# Fitting a minibinder to YceD

A site that mixes exposed hydrophobic side chains with charges and free backbone groups poses a chemical problem: a binder must cover the greasy patches without stranding the polar groups beside them. The gammaproteobacterial large ribosomal RNA subunit accumulation protein YceD presented such a surface to a 65-residue minibinder. All structures and changes in binding described here were predicted, not measured.

Target: MDELPEYIYPARLAGQGRRLRGLMRLANMARLAEWIETRDGSVAVEAAFFDTDEGLHRAHGEVSGTLTVRCQRCMEPMELPVRSGLKLQFVEEASKIEPEDDYEIVRMTRGPTSLLEVIEDELILALPMAPMHPEGRCSATSTTQSSKSPLAEASEPLRGH

Starting binder: NVYARWSESRQRQQRRHLERAYRRGGKSESFREFIQRNREILEEMAAATEDEDFRRFLEELLRRN

Structure prediction before any mutation:
Amino acid sequence: MDELPEYIYPARLAGQGRRLRGLMRLANMARLAEWIETRDGSVAVEAAFFDTDEGLHRAHGEVSGTLTVRCQRCMEPMELPVRSGLKLQFVEEASKIEPEDDYEIVRMTRGPTSLLEVIEDELILALPMAPMHPEGRCSATSTTQSSKSPLAEASEPLRGH
Amino acid sequence: NVYARWSESRQRQQRRHLERAYRRGGKSESFREFIQRNREILEEMAAATEDEDFRRFLEELLRRN
């Protein structure tokens, strides 16, 4: 898959009924960087742009990839697969139009619109606020018991909830 | 308590993220799923915060979703 542009013209894409499919590099996502441990790699993005009968500019799509975050139980890195749906409505910057339920608003300026910022927002929203390895998958040196190991006195598991 | 272990900087970061996400689409499917996935830590935040405006915001989010 080819790398997608960072900037797009959503109203034009919607009027043309265009589909975008490609990669976006994590290294270019400065806000996401505050939430993840490494910026290597890319995410896959698909988006179908369309106009509704009422003239609204929308896109449906998906973002998918794997992010590296810090487990909040053992404080070690963990890989987190993400797959998040996109439901976007693009409005003029001064528009008073409110979307129907389920859509996120993206305000278009007079110039191009940042696809990168849109995808970055979705990725940050897809992250758990307190990511943790599945129960029993943290390292034995840092965390709860994950096997039938006889080291019962090492430490008690941290209970969540 | 995961929230209590966060630095002040992390707590502010999470608040800014939550407020930005709400402004972008507080009725969106993605935002509802986010609140539901994180209900327990959001409840911890609401119980722990000393900022009354933020507490009311969190309580309203939890009530509506």

## The two helices against W35 and L125

The first mutant combined R20P, S30G and I41T. Binder R20 had formed a salt bridge with target D121, S30 had hydrogen-bonded to target E122, and I41 had rested on target M129. Predicted affinity fell. P20 and G30 held no steady contacts, T41 still reached M129, and the binder shifted. Proline and glycine both tend to weaken helices, though no single mutation could be blamed.

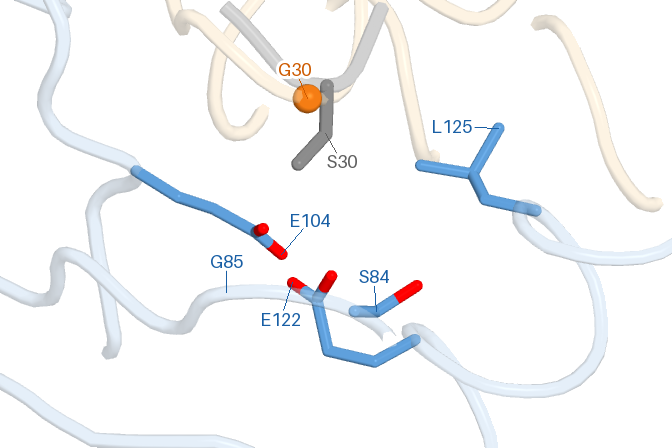
S30G near target E104, E122 and L125, with the old side chain gray, the new one orange and target residues blue. Dashes in these pictures mark polar contacts in a single prediction; the description keeps to bonds found in a majority of the models.

H17W altered a helix 1 histidine lying against target W35, I124 and L125. The mutant was predicted to be a far inferior binder. Tryptophan touched the same residues, but binder Q14, R20 and R24 each lost a polar contact, suggesting that the larger ring displaced its neighbors.

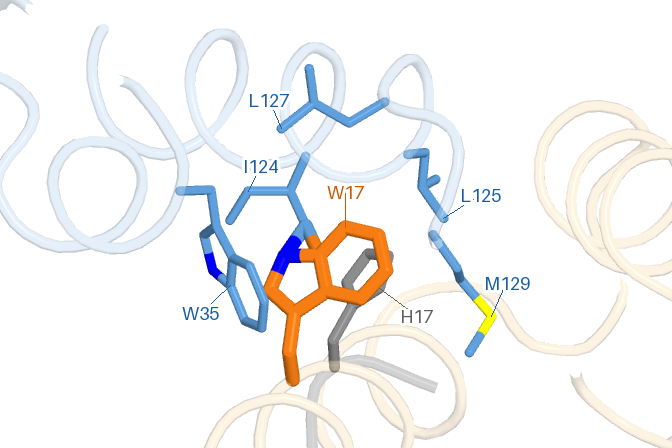
H17W beside target W35, I124 and L125.

Q14H replaced a glutamine that lay against target W35 and M129 and hydrogen-bonded to the M129 backbone. It conferred improved binding in the model and entered the working design. Histidine touched both residues but lacked the hydrogen bond, so the contacts did not explain the gain.

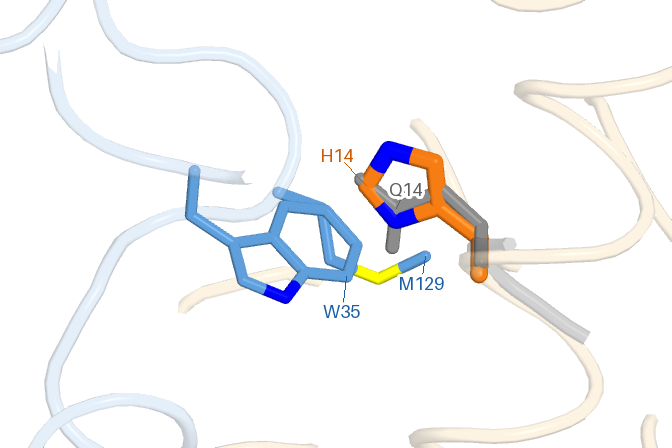
Q14H beside target W35 and M129.

V2A, F31L and R37K came together. Binder V2 had grazed target A130 and M132, F31 had grazed target L125, and R37 had bonded to the L125 backbone while resting on target P128. In silico, the combination looked like a downgrade. K37 bonded to the target A126 backbone instead and left P128, while binder W6 lost its hydrogen bond to target Q72. Either loss might have contributed.

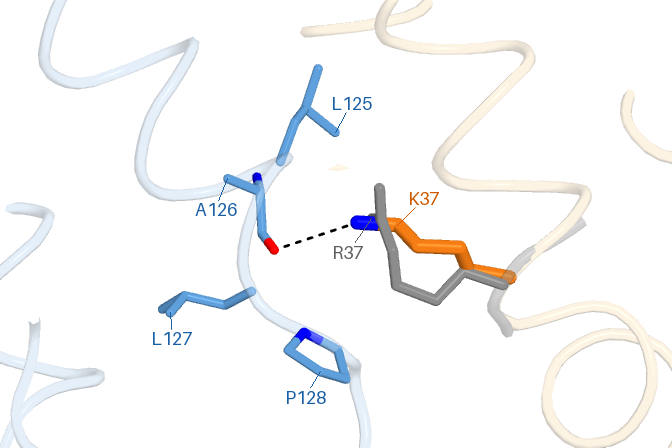
R37K beside target L125, A126 and P128.

H17E placed an acid where histidine still met target W35, I124 and L125. Predicted affinity improved, and the mutation was carried forward. Glutamate stayed against W35 and I124 and added a salt bridge to target R31, the likely source of the gain.

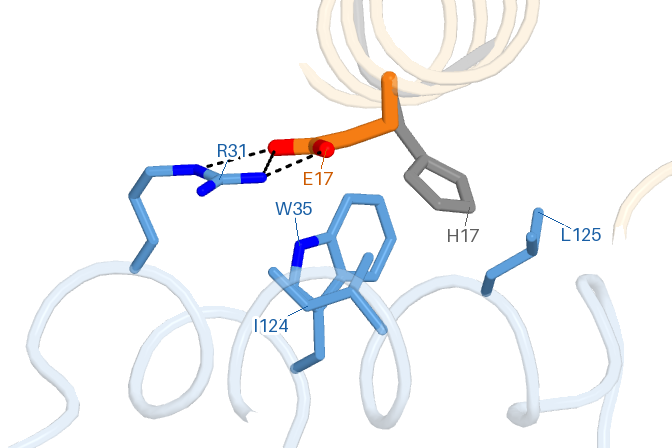
H17E beside target R31, W35 and I124.

## Helix 2 and the connecting loop

L42R changed a helix 2 leucine that rested on target M129. The computed result was a far inferior binder, with no reliable bound arrangement. A long, charged side chain probably suited the hydrophobic cluster around this methionine poorly.

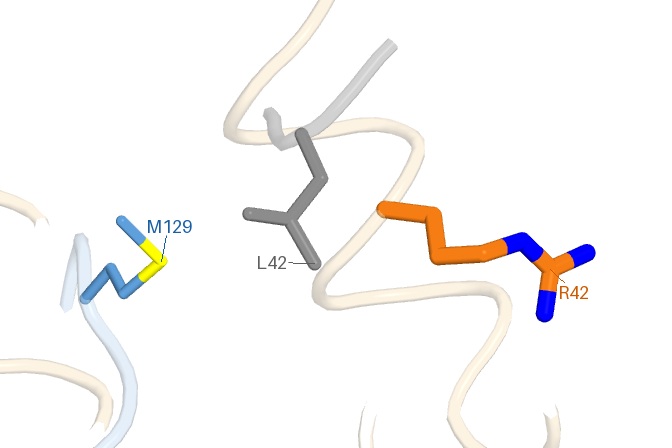
L42R overlaid on the earlier design's pose, beside target M129.

The next mutant carried H14D, K27A and S28M. Binder H14 had lain against target W35 and M129, while K27 and S28 skimmed the target's acidic loop around D101 and D102. Against the working design, modelled binding was greatly diminished, and no convincing complex emerged. Aspartate beside hydrophobic residues was a plausible culprit, but was never tested alone.

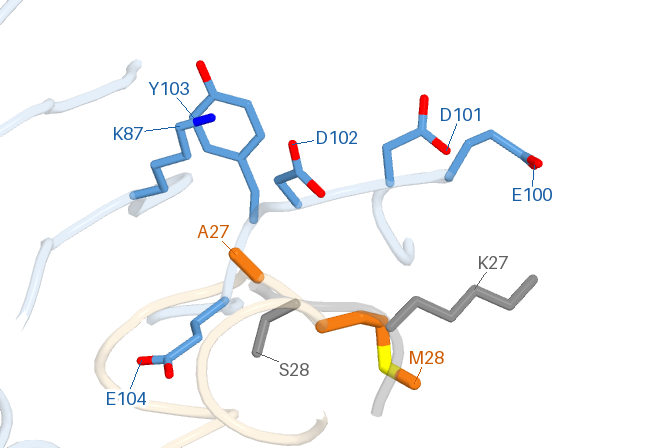
K27A and S28M overlaid on the earlier design's pose, near target D101, D102 and E104.

S30L replaced a serine that hydrogen-bonded to target E122 and the target G85 backbone. Computationally it was a wash, and serine stayed. Leucine traded those bonds for contact with target L125, apparently an even exchange.

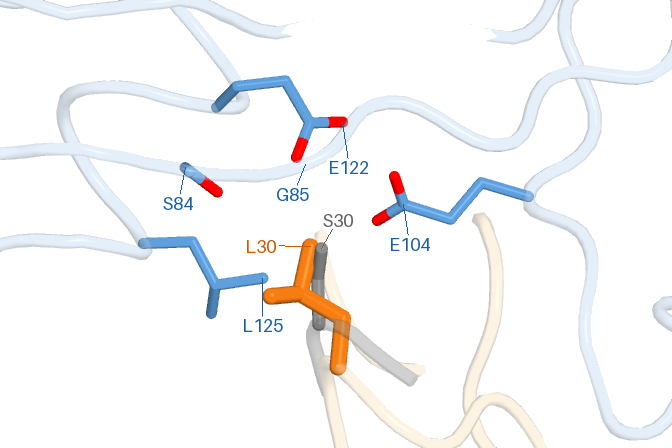
S30L beside target G85, E122 and L125.

V2I, S30K and F34K followed. Binder V2 had touched target A130, S30 had made the bonds just described, and F34 had covered target L125 and M129. Predicted affinity rose, and all three joined the working design. I2 also reached target M132. K30 kept the G85 bond, touched L125 and formed salt bridges with target E104 and E122, while K34 lay along L125 and bonded to the target backbone at L125 and L127. Lysine's greasy stem and charged tip seemed suited to this mixed surface, although credit could not be divided.

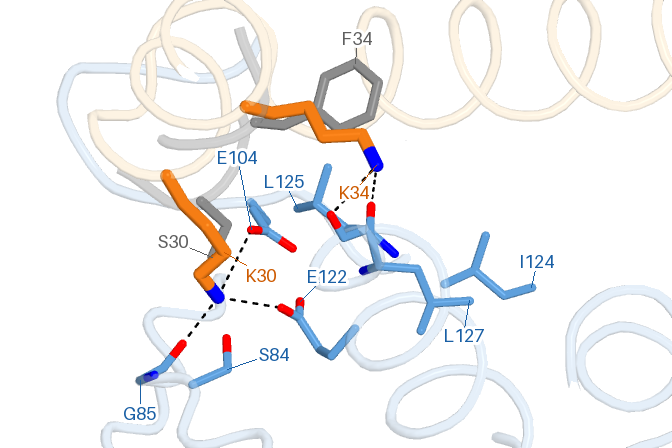
S30K and F34K beside target E104, E122, L125 and L127.

## Around M129 and the acidic edge

H14T shortened the side chain lying against target W35 and M129. The mutant was predicted to be an equivalent binder, and histidine was retained. Threonine only brushed those residues, implying that a ring was not essential here.

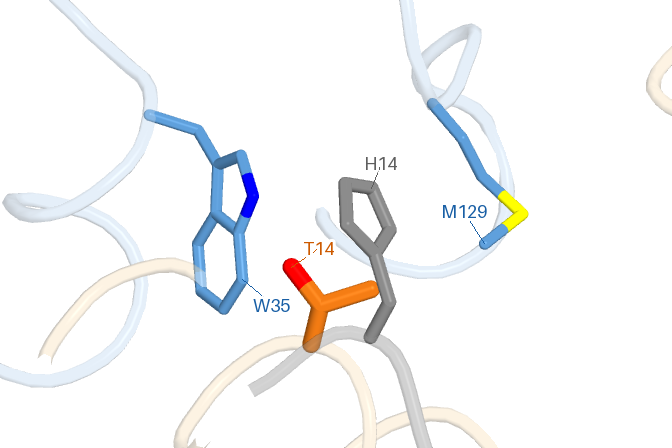
H14T beside target W35 and M129.

S28E changed a loop serine that touched target D102 and shared a backbone hydrogen bond with target D101. It conferred diminished binding in the model. E28 merely grazed target P99, and binder R24 lost contacts with target E104 and I105. Repulsion from the acidic loop was a likely cause.

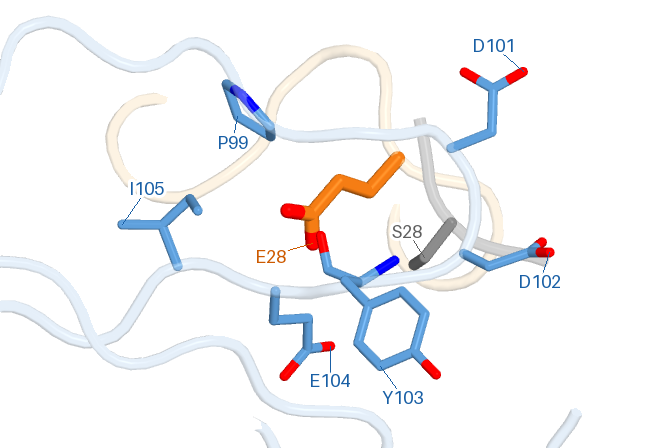
S28E near target P99, D101 and D102.

W6I, K34I and M45I were combined. Binder W6 had bonded to target Q72 and, like M45, rested on target M129; K34 had bonded to the target backbone at L125 and L127. In silico, this was a severe downgrade. I6 made no lasting contact, I34 kept only its packing against L125, and I45 scarcely reached M129. Isoleucine's side chain cannot donate hydrogen bonds, and the combined polar and hydrophobic losses probably accounted for the drop.

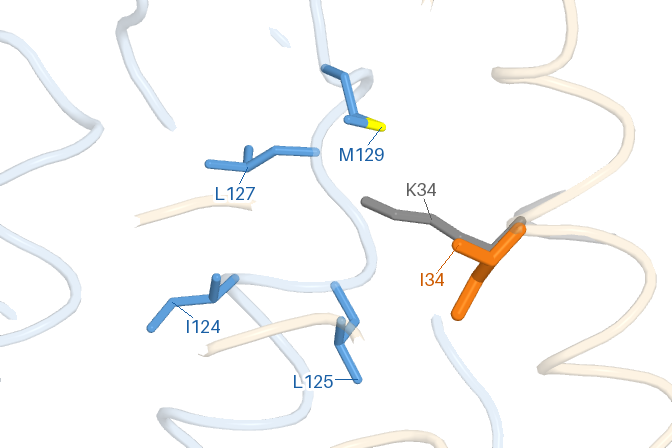
K34I beside target L125, L127 and M129.

Next came R24Q, K34Q and L42V. Binder R24 had formed salt bridges with target E104 and D121, K34 had held the target backbone, and L42 had covered target M129. Predicted affinity was reduced. Q34 preserved the backbone bonds, but Q24 exchanged its salt bridges for a hydrogen bond to D121, and V42 hardly touched M129. Suspicion therefore fell on positions 24 and 42, without separating them.

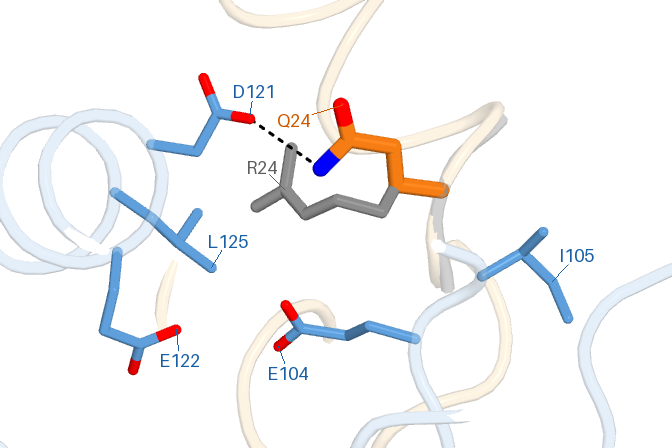
R24Q beside target E104, I105 and D121.

## Near R31, E34 and the M129 backbone

E17R reversed the charge of a glutamate that paired with target R31 and touched target W35 and I124. The mutant was expected to be a far inferior binder. Arginine gained contacts with target L127 and M129, including a backbone hydrogen bond to L127, but forfeited the salt bridge. Like charge near R31 probably hurt, and bulk may have too, as with tryptophan.

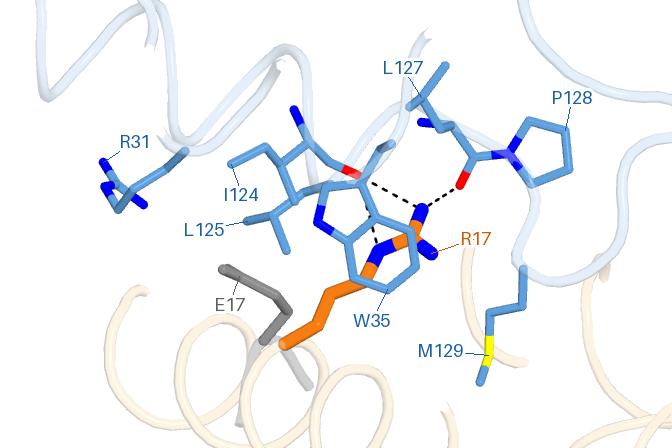
E17R beside target R31, W35, I124 and L127.

R20K altered an arginine that formed salt bridges with target E117 and D121 while lying against target R31. Modelled binding was essentially unchanged, and arginine stayed. Lysine lost those bridges and remained near the like charge of R31, suggesting that the bridges added little overall.

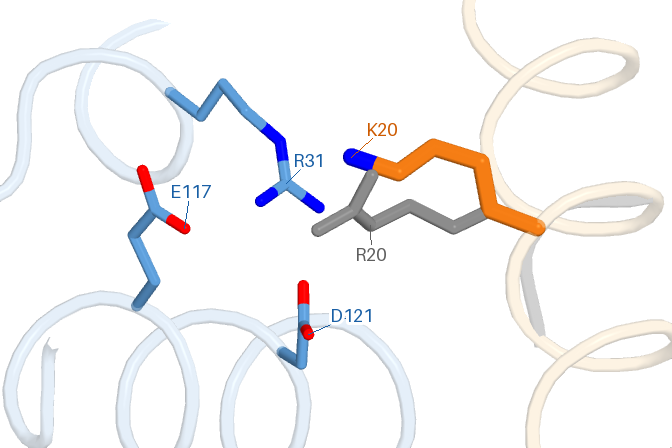
R20K beside target R31, E117 and D121.

N38I replaced a helix 2 asparagine that touched target M129 and hydrogen-bonded to its backbone. The calculation indicated a steep downgrade. Isoleucine kept the packing but not the bond; binder W6 also lost target Q72, and binder L42 lost M129. The amide probably helped position the surrounding cluster.

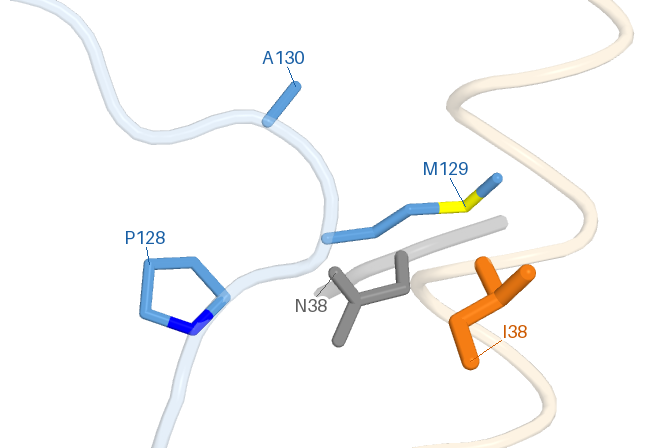
N38I beside target P128, M129 and A130.

Q13L changed a helix 1 glutamine that bonded to target E34 and rested on target W35. Predicted affinity stayed about the same, and glutamine was kept. Leucine lay against both residues, apparently compensating for the missing bond.

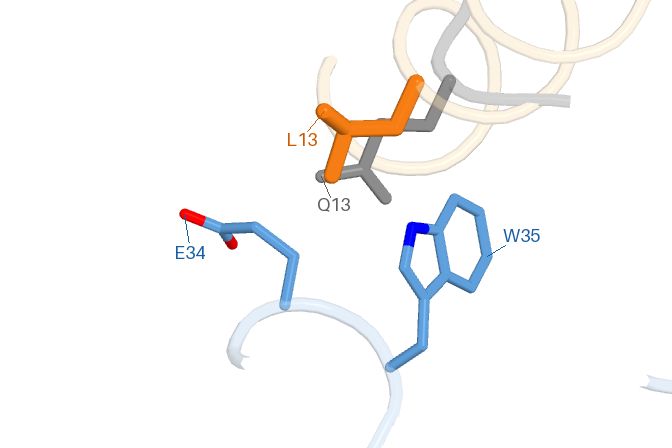
Q13L beside target E34 and W35.

## The assembled interface

The best design carried V2I, Q14H, H17E, S30K and F34K. It was predicted to bind far better than the starting design, with a confidently modelled interface.

Final binder: NIYARWSESRQRQHRRELERAYRRGGKSEKFREKIQRNREILEEMAAATEDEDFRRFLEELLRRN

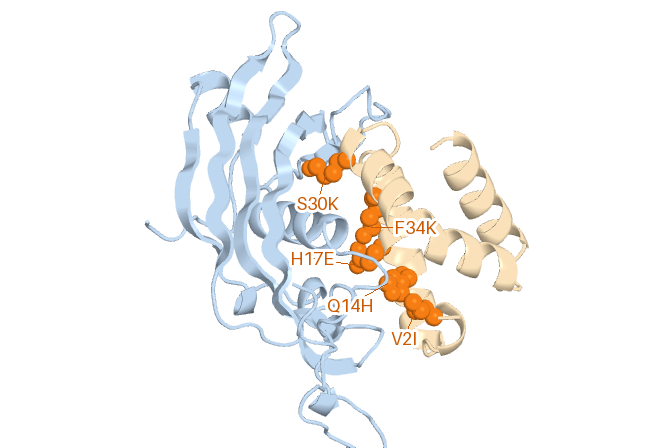
The final complex, with the target pale blue, the binder pale orange and the side chains that differ from the start as orange spheres.

The predictions favored a hydrophobic cover for target M129, supplied by binder W6, I41, L42 and M45, with the amide of N38 bonding to the M129 backbone. On helix 1, they favored glutamate at position 17 facing target R31, and histidine or threonine at position 14 beside target W35. Positions 13 and 20 tolerated the substitutions tested singly.

Evidence from combined mutations pointed to basic side chains at binder positions 24 and 30, facing target E104, D121 and E122, and to a hydrogen-bond donor at position 34 for the target backbone at L125 and L127. The predictions argued against tryptophan or arginine at binder position 17, an acid at 28, a purely hydrophobic replacement at 38 and arginine at 42.